Researcher: A loop tryptophan marks this site on a YDG/SRA domain-containing protein from Sphingobacteriaceae.

The target: MTKPIIFGEIKGIPEGYQFEDRRIMMKDSFRRNWAGGIDGTGKTGVAAIVLLGGYADDEDLGDTIIYTGAGGNEGDSKKQTKDQDWNNRGNAGLLKSMDEGLPVRVIRGAKHKTPFSPKQGYKYAGLYSVIDAWQEVGKSGFKICRYKLEYTGINPHRKTTEEIELDYSTKEKKEPKASF

The starting 76-residue minibinder: MSDDDIDDEEIEKRRKKFRKKRIKQRAKQFEEEFEELRKELKSADGDPEERKEVLKALLFLLRQYRKFQKYMKKNR

Predicted complex (target, then binder):
Amino acid sequence: MTKPIIFGEIKGIPEGYQFEDRRIMMKDSFRRNWAGGIDGTGKTGVAAIVLLGGYADDEDLGDTIIYTGAGGNEGDSKKQTKDQDWNNRGNAGLLKSMDEGLPVRVIRGAKHKTPFSPKQGYKYAGLYSVIDAWQEVGKSGFKICRYKLEYTGINPHRKTTEEIELDYSTKEKKEPKASF
Amino acid sequence: MSDDDIDDEEIEKRRKKFRKKRIKQRAKQFEEEFEELRKELKSADGDPEERKEVLKALLFLLRQYRKFQKYMKKNR
Repeated sequence: MTKPIIFGEIKGIPEGYQFEDRRIMMKDSFRRNWAGGIDGTGKTGVAAIVLLGGYADDEDLGDTIIYTGAGGNEGDSKKQTKDQDWNNRGNAGLLKSMDEGLPVRVIRGAKHKTPFSPKQGYKYAGLYSVIDAWQEVGKSGFKICRYKLEYTGINPHRKTTEEIELDYSTKEKKEPKASF
Repeated sequence: MSDDDIDDEEIEKRRKKFRKKRIKQRAKQFEEEFEELRKELKSADGDPEERKEVLKALLFLLRQYRKFQKYMKKNR
């Protein structure tokens, strides 16, 4: 039933690999649960997260990401209606990954609009570590769990944040630059 | 064991413990990675293409190290 959780790199899926849709990401245990944004629990730690563009408080600086935890929604609302809880399954999982130094595979979806995101589908951004966690009041007025992730992969061919932003800016001379 | 929720004081204790642990572990990792690249650079002597690739890896590692230095200043 449930595939085993795998941390770290997955054979055959290098940094920069692109997926057309979420179902393909389940290939070779890259991501066990393709429906959610966080793959893991307080018992296992988190092996992967997906940036889908749905959280106003997310900050994506390329090699550094401030990621918003789960929960605080009620009913069908997409807005926060109460504080996020550290004990939420994914939120506790990210804390465990921080505590134990477990690597997290970060995936960006095209709906997450940044210079680092793919134009379509999903793109594997490499391994990150959770290096900090805290709560603060988010844009909705409720406390959110925040997690600072830092790239810790060893890909010497990875472009710097500055190179990506420069390339994006140069291509945007004919189109407005996206705010980041 | 305990069923208590994680509160602000517990999170702060975890953050401090993690910051100290991370600094020690990352410093050791950088020392090991720089030493390995020095060996690779020496082994690439006389092979310009291989030397260029090793130098790219060194530049990448240096950029990561500068980020780590900033982290240490903010989190000491």

Modeller: Every structure and binding effect here is a prediction, with no measurement behind it. The binder's opening loop and first helix meet that tryptophan, target Trp86, and the helix continues past target Asp99 and Ile131. The second helix lies along the target loop around Pro156. Mutations enter the working design only when the prediction improves.

Researcher: If you tried R15Y/E53Q/F60M/R63N in the binder, what would you anticipate for binding?

Modeller: A predicted decline, with no reliable pose. Replacing binder Arg15 removes a salt bridge to target Asp132, and replacing binder Phe60 removes a broadly packed ring. Either might contribute.

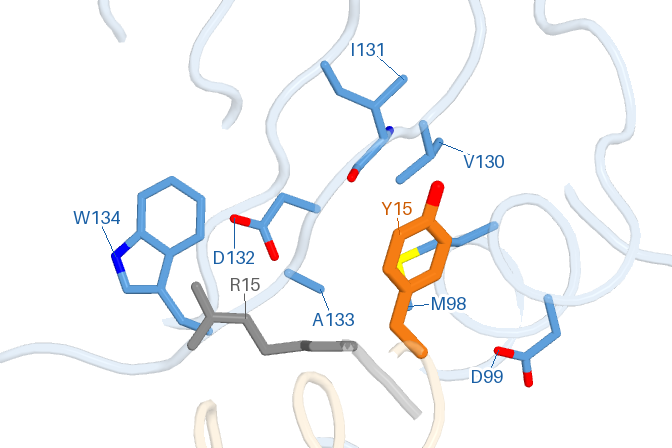
R15Y overlaid on the earlier pose, with the old side chain gray, the new orange, and target residues including Asp132 and Ala133 blue. Throughout, dashed lines are the polar contacts of just the one model drawn; a bond that most other predictions lack is treated as absent in the text.

Researcher: Would the R22Y variant lose grip on the target?

Modeller: No, its modelled grip tightens greatly, making it the working design. Both side chains reach from the first helix to target Ile131, but an aromatic ring probably suits that hydrophobic neighbor better than charged arginine.

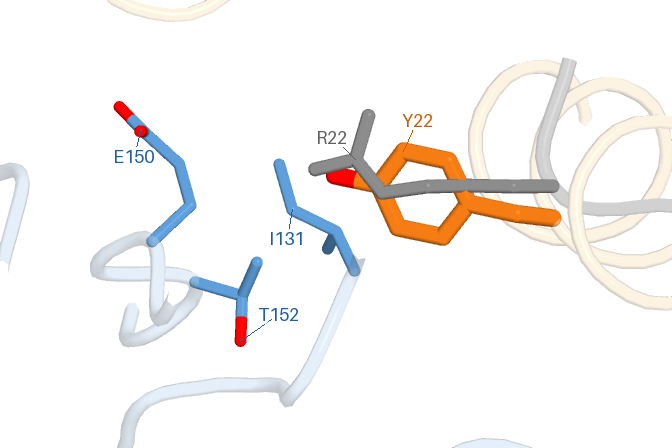
R22Y beside target Ile131, Glu150 and Thr152.

Researcher: Is M1Q/R15Q/Y22V/K67T a poorer binder than the working design?

Modeller: Yes, it is predicted to be far poorer, and its placement is uncertain. The binder gives up its new ring, plus salt bridges from its Arg15 to target Asp132 and its Lys67 to target Asp63 and Glu150.

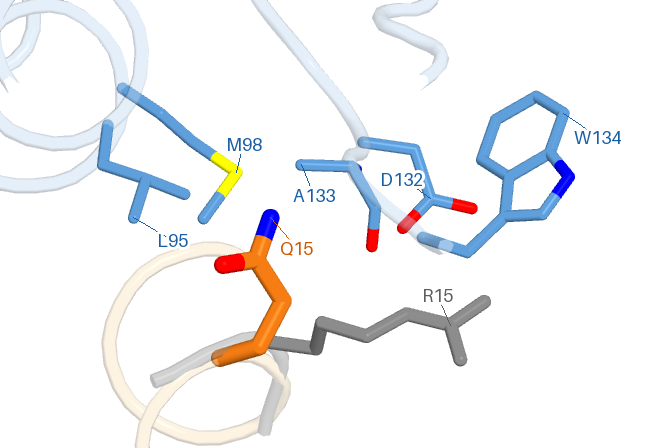
R15Q overlaid on the earlier pose, near target Asp132 and Ala133.

Researcher: Does D5E/F18L/F60Y reduce affinity?

Modeller: Yes, computed affinity falls sharply. Binder Leu18 still meets target Met98 and Ile131. However, binder Phe60 lies against target Tyr151, Ile154, Asn155, Pro156 and Arg158, whereas tyrosine keeps only the last. Its hydroxyl may fit poorly, though this trial cannot isolate that.

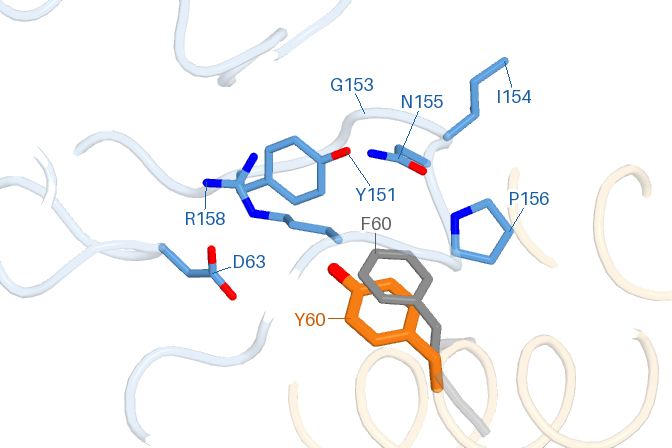
F60Y beside target Tyr151, Pro156 and Arg158.

Researcher: If D5L/Q29I/F60I/Q64E were made, would binding suffer?

Modeller: Yes, predicted binding suffers badly, and no dependable pose emerges. Losing the binder's Phe60 ring, or placing its Glu64 near the negative target Asp63, could be responsible.

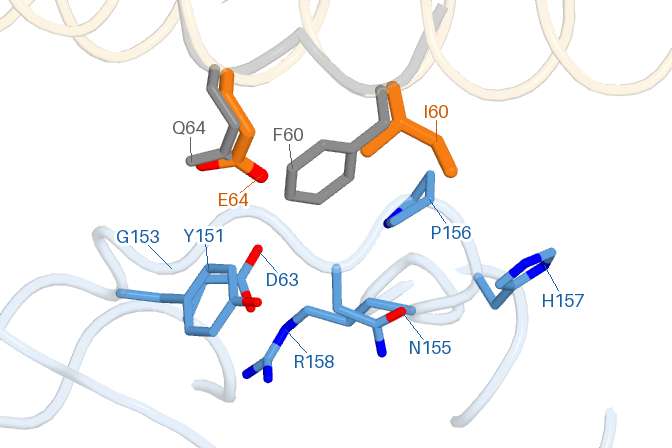
F60I/Q64E overlaid on the earlier pose, near target Asp63, Tyr151 and Pro156.

Researcher: What would you anticipate from I11L/E33K/L62K/K74E?

Modeller: A predicted improvement, so all four are kept. Binder Leu11 retains target Trp86 but leaves Leu95, and the other new residues make no lasting contact. Meanwhile, binder Asp5 gains a hydrogen bond to the target's Trp86 backbone, which may outweigh approaching the like-charged target Asp85.

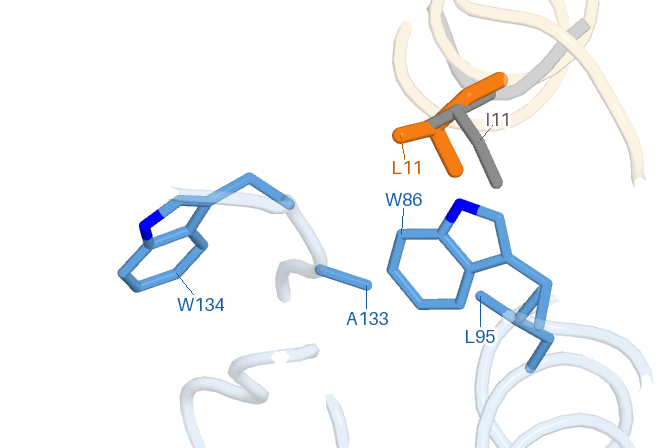
I11L beside target Trp86 and Leu95.

Researcher: Would the F60T variant lose grip?

Modeller: Yes, its modelled grip loosens. Threonine hydrogen-bonds to the backbone of target Pro156 but gives up the ring's contacts with target Tyr151, Ile154 and Asn155, and the binder shifts. The new bond apparently cannot compensate.

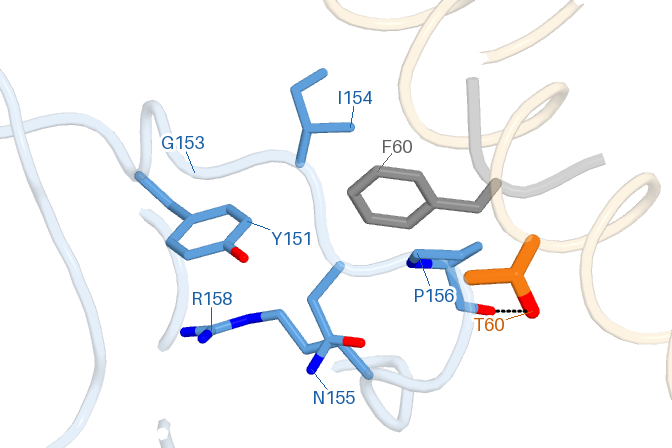
F60T beside target Tyr151, Ile154 and Pro156.

Researcher: Is F18G/R26E/F60N a poorer binder than the working design?

Modeller: No, it is predicted to bind better and becomes the working design. Binder Asn60's amide hydrogen-bonds to the target backbone at Pro156 and Arg158, and binder Glu26 bonds to target Thr152. Binder Gly18 surrenders packing against target Met98 and Ile131, but nearby helix residues settle against target Asp99 and Glu100. No single mutation can take the credit.

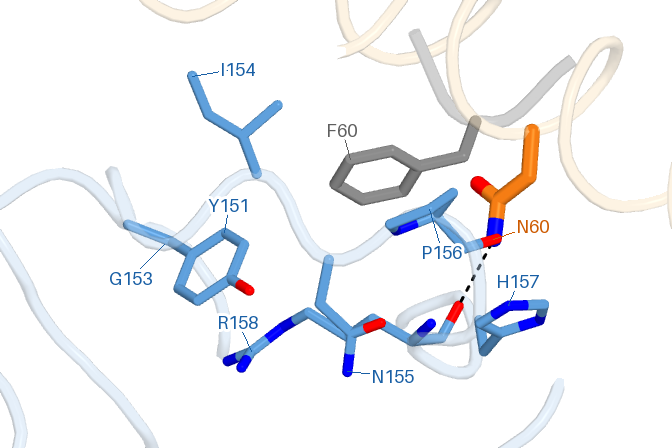
F60N beside target Pro156 and Arg158.

Researcher: Does I6V reduce affinity?

Modeller: Yes, computed affinity decreases. Ile6 in the binder's loop rests against target Trp86. Valine, one carbon smaller, seems too short to hold that contact.

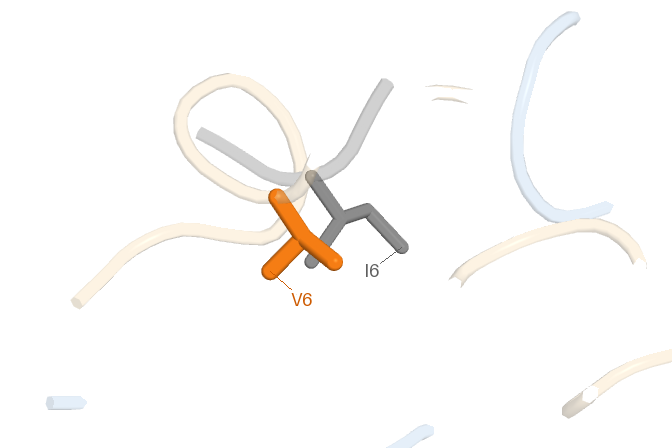
I6V, with the old binder overlaid on the new pose and no target residue near enough to draw.

Researcher: If G18Q were made, would binding suffer?

Modeller: Yes, severely, in the prediction. Glutamine adds packing against target Met98 and Ile131 and a bond to the target's Val130 backbone, yet binder Asp5 loses its bond to target Trp86. Added bulk here may disturb how the binder sits.

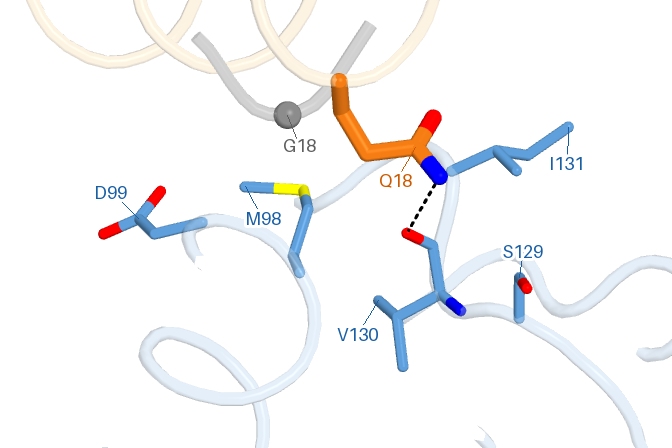
G18Q beside target Met98, Val130 and Ile131.

Researcher: What outcome would you anticipate for E26L?

Modeller: A large predicted decline. Leucine still touches target Thr152 and Ile154 but cannot accept the threonine's hydrogen bond, suggesting that glutamate's polar tip matters. Binder Asp5 also loses its bond to target Trp86.

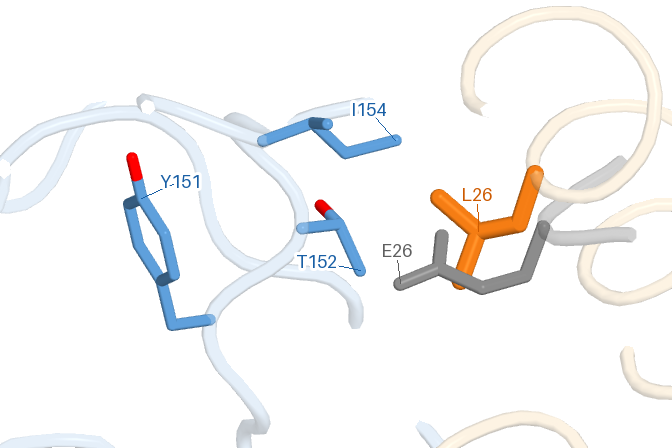
E26L beside target Thr152 and Ile154.

Researcher: Would D3Y/L11I/A57M/K67N lose grip?

Modeller: Yes, its modelled grip loosens greatly. Binder Ile11 regains target Leu95, and binder Met57 meets target Pro156 and His157. But the pose moves, and neutral asparagine cannot maintain the salt bridge from binder Lys67 to target Glu150.

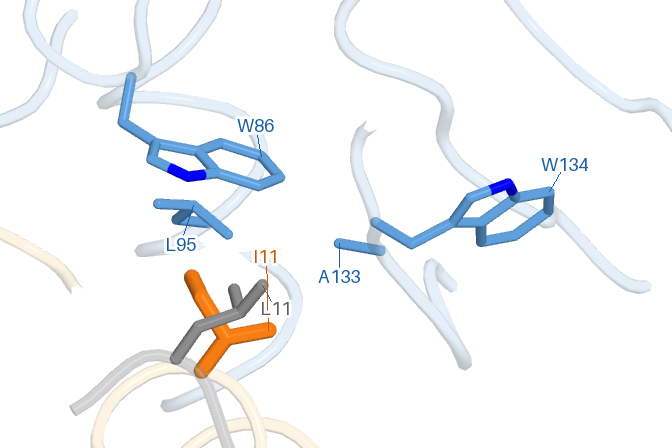
L11I beside target Trp86 and Leu95.

Researcher: Is K21L a poorer binder than the working design?

Modeller: Yes, far poorer by prediction. Binder Lys21 lies against target Glu100 and Gly101, an acidic neighborhood that probably favors a positive charge. Without a trustworthy pose for leucine, that remains an inference.

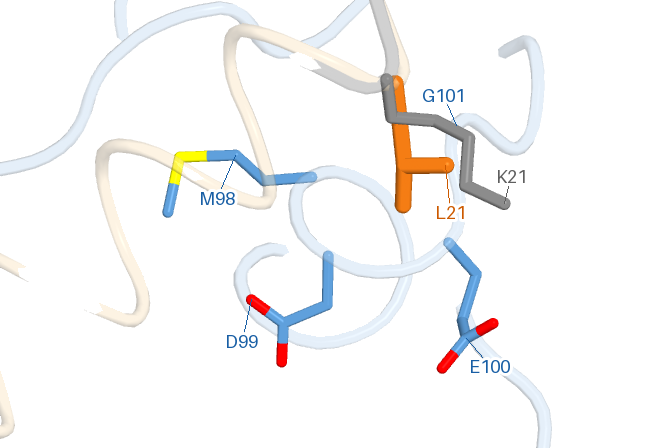
K21L overlaid on the earlier pose, near target Glu100 and Gly101.

Researcher: Does M1S/D3E/L11R reduce affinity?

Modeller: Yes, computed affinity drops steeply. None of the new residues holds a contact, and the binder shifts. Losing binder Leu11's hydrophobic packing against target Trp86 is a plausible cause, since the other two positions only graze target Asn87 beforehand.

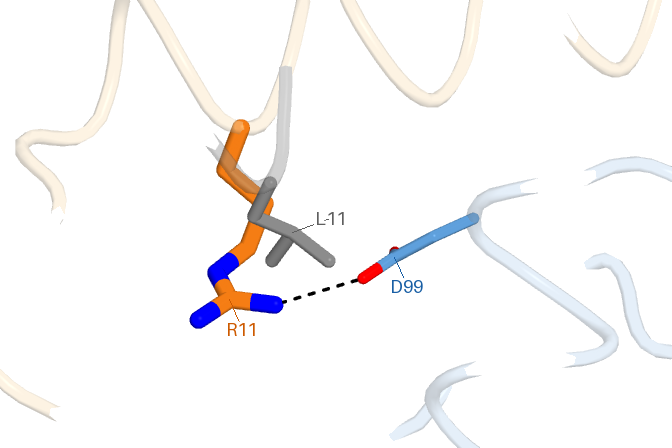
L11R near target Asp99, with the old binder overlaid on the new pose.

Researcher: With D5E/G18N/N60T/R63K, would binding suffer?

Modeller: Yes, predicted binding suffers greatly. Binder Glu5 and Thr60 lack their predecessors' hydrogen bonds to the target backbone, which probably depend on side-chain length and shape. Binder Asn18 bonds to the backbone of target Ile131, apparently without making up the difference.

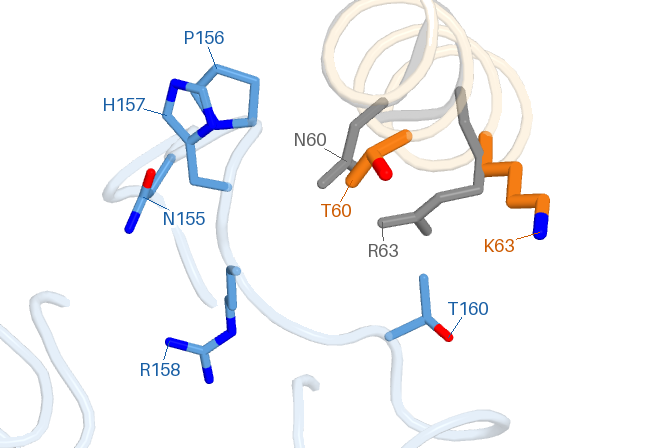
N60T/R63K beside target Pro156, Arg158 and Thr160.

Researcher: What would you anticipate if you tried I6V/G18Q/L61V?

Modeller: A steep predicted decline, with no reliable placement. The first two mutations are each unfavorable alone, so the effect of shortening binder Leu61, which skims target Ile154 and Pro156, is unclear.

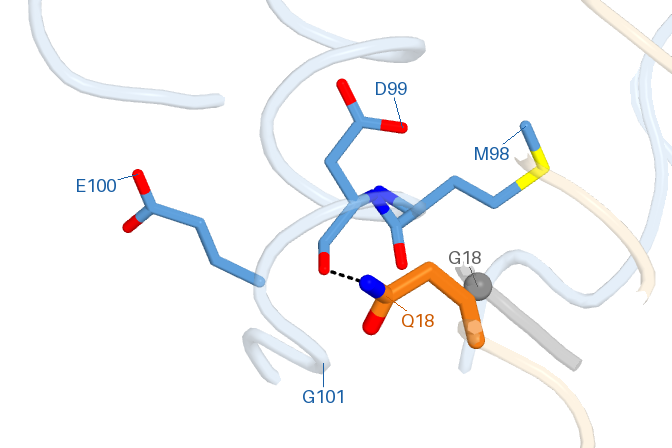
G18Q near target Met98, Asp99 and Glu100.

Researcher: Would L11V/Q25T/A57F lose grip?

Modeller: Yes, its modelled grip loosens. Binder Val11 touches target Trp86 and Leu95, and binder Phe57 meets target Pro156 and His157. That extra packing may not repay the lost hydrogen bonds from binder Gln25 and Asp5 to the target backbone at Gly101 and Trp86.

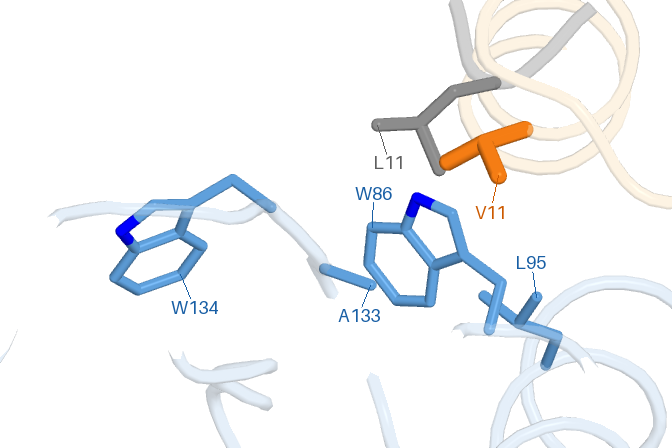
L11V beside target Trp86 and Leu95.

Researcher: Which design comes out best?

Modeller: The one carrying I11L/F18G/R22Y/R26E/E33K/F60N/L62K/K74E. It is predicted to bind far better than the start, with a confidently modelled interface.

Its sequence: MSDDDIDDEELEKRRKKGRKKYIKQEAKQFEEKFEELRKELKSADGDPEERKEVLKALLNLKRQYRKFQKYMKENR

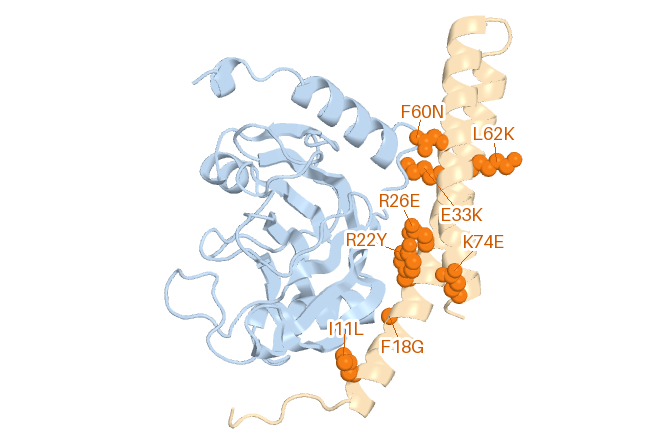
The final complex, with the target pale blue, the binder pale orange and side chains that differ from the start as orange spheres.

Researcher: What does this target want from a binder?

Modeller: The predictions favor hydrophobic binder residues Ile6 and Leu11 against target Trp86, and an aromatic Tyr22 against target Ile131. They also favor binder Lys21 beside target Glu100, binder Glu26 bonding to target Thr152, and a tiny residue at binder position 18.

With less direct evidence, they favor salt bridges from binder Arg15 and Lys67 to target Asp132 and Glu150, and polar binder residues Asp5, Gln25 and Asn60 bonding to the backbone of target loops. Binder Arg14 also bridges to target Asp99, though no trial varies it.

They disfavor shortening binder Ile6, putting leucine at binder positions 21 or 26, and enlarging binder Gly18 to glutamine. Extra local contact is no guarantee: several variants gain it, lose the bond from binder Asp5 to target Trp86, and are predicted to bind worse.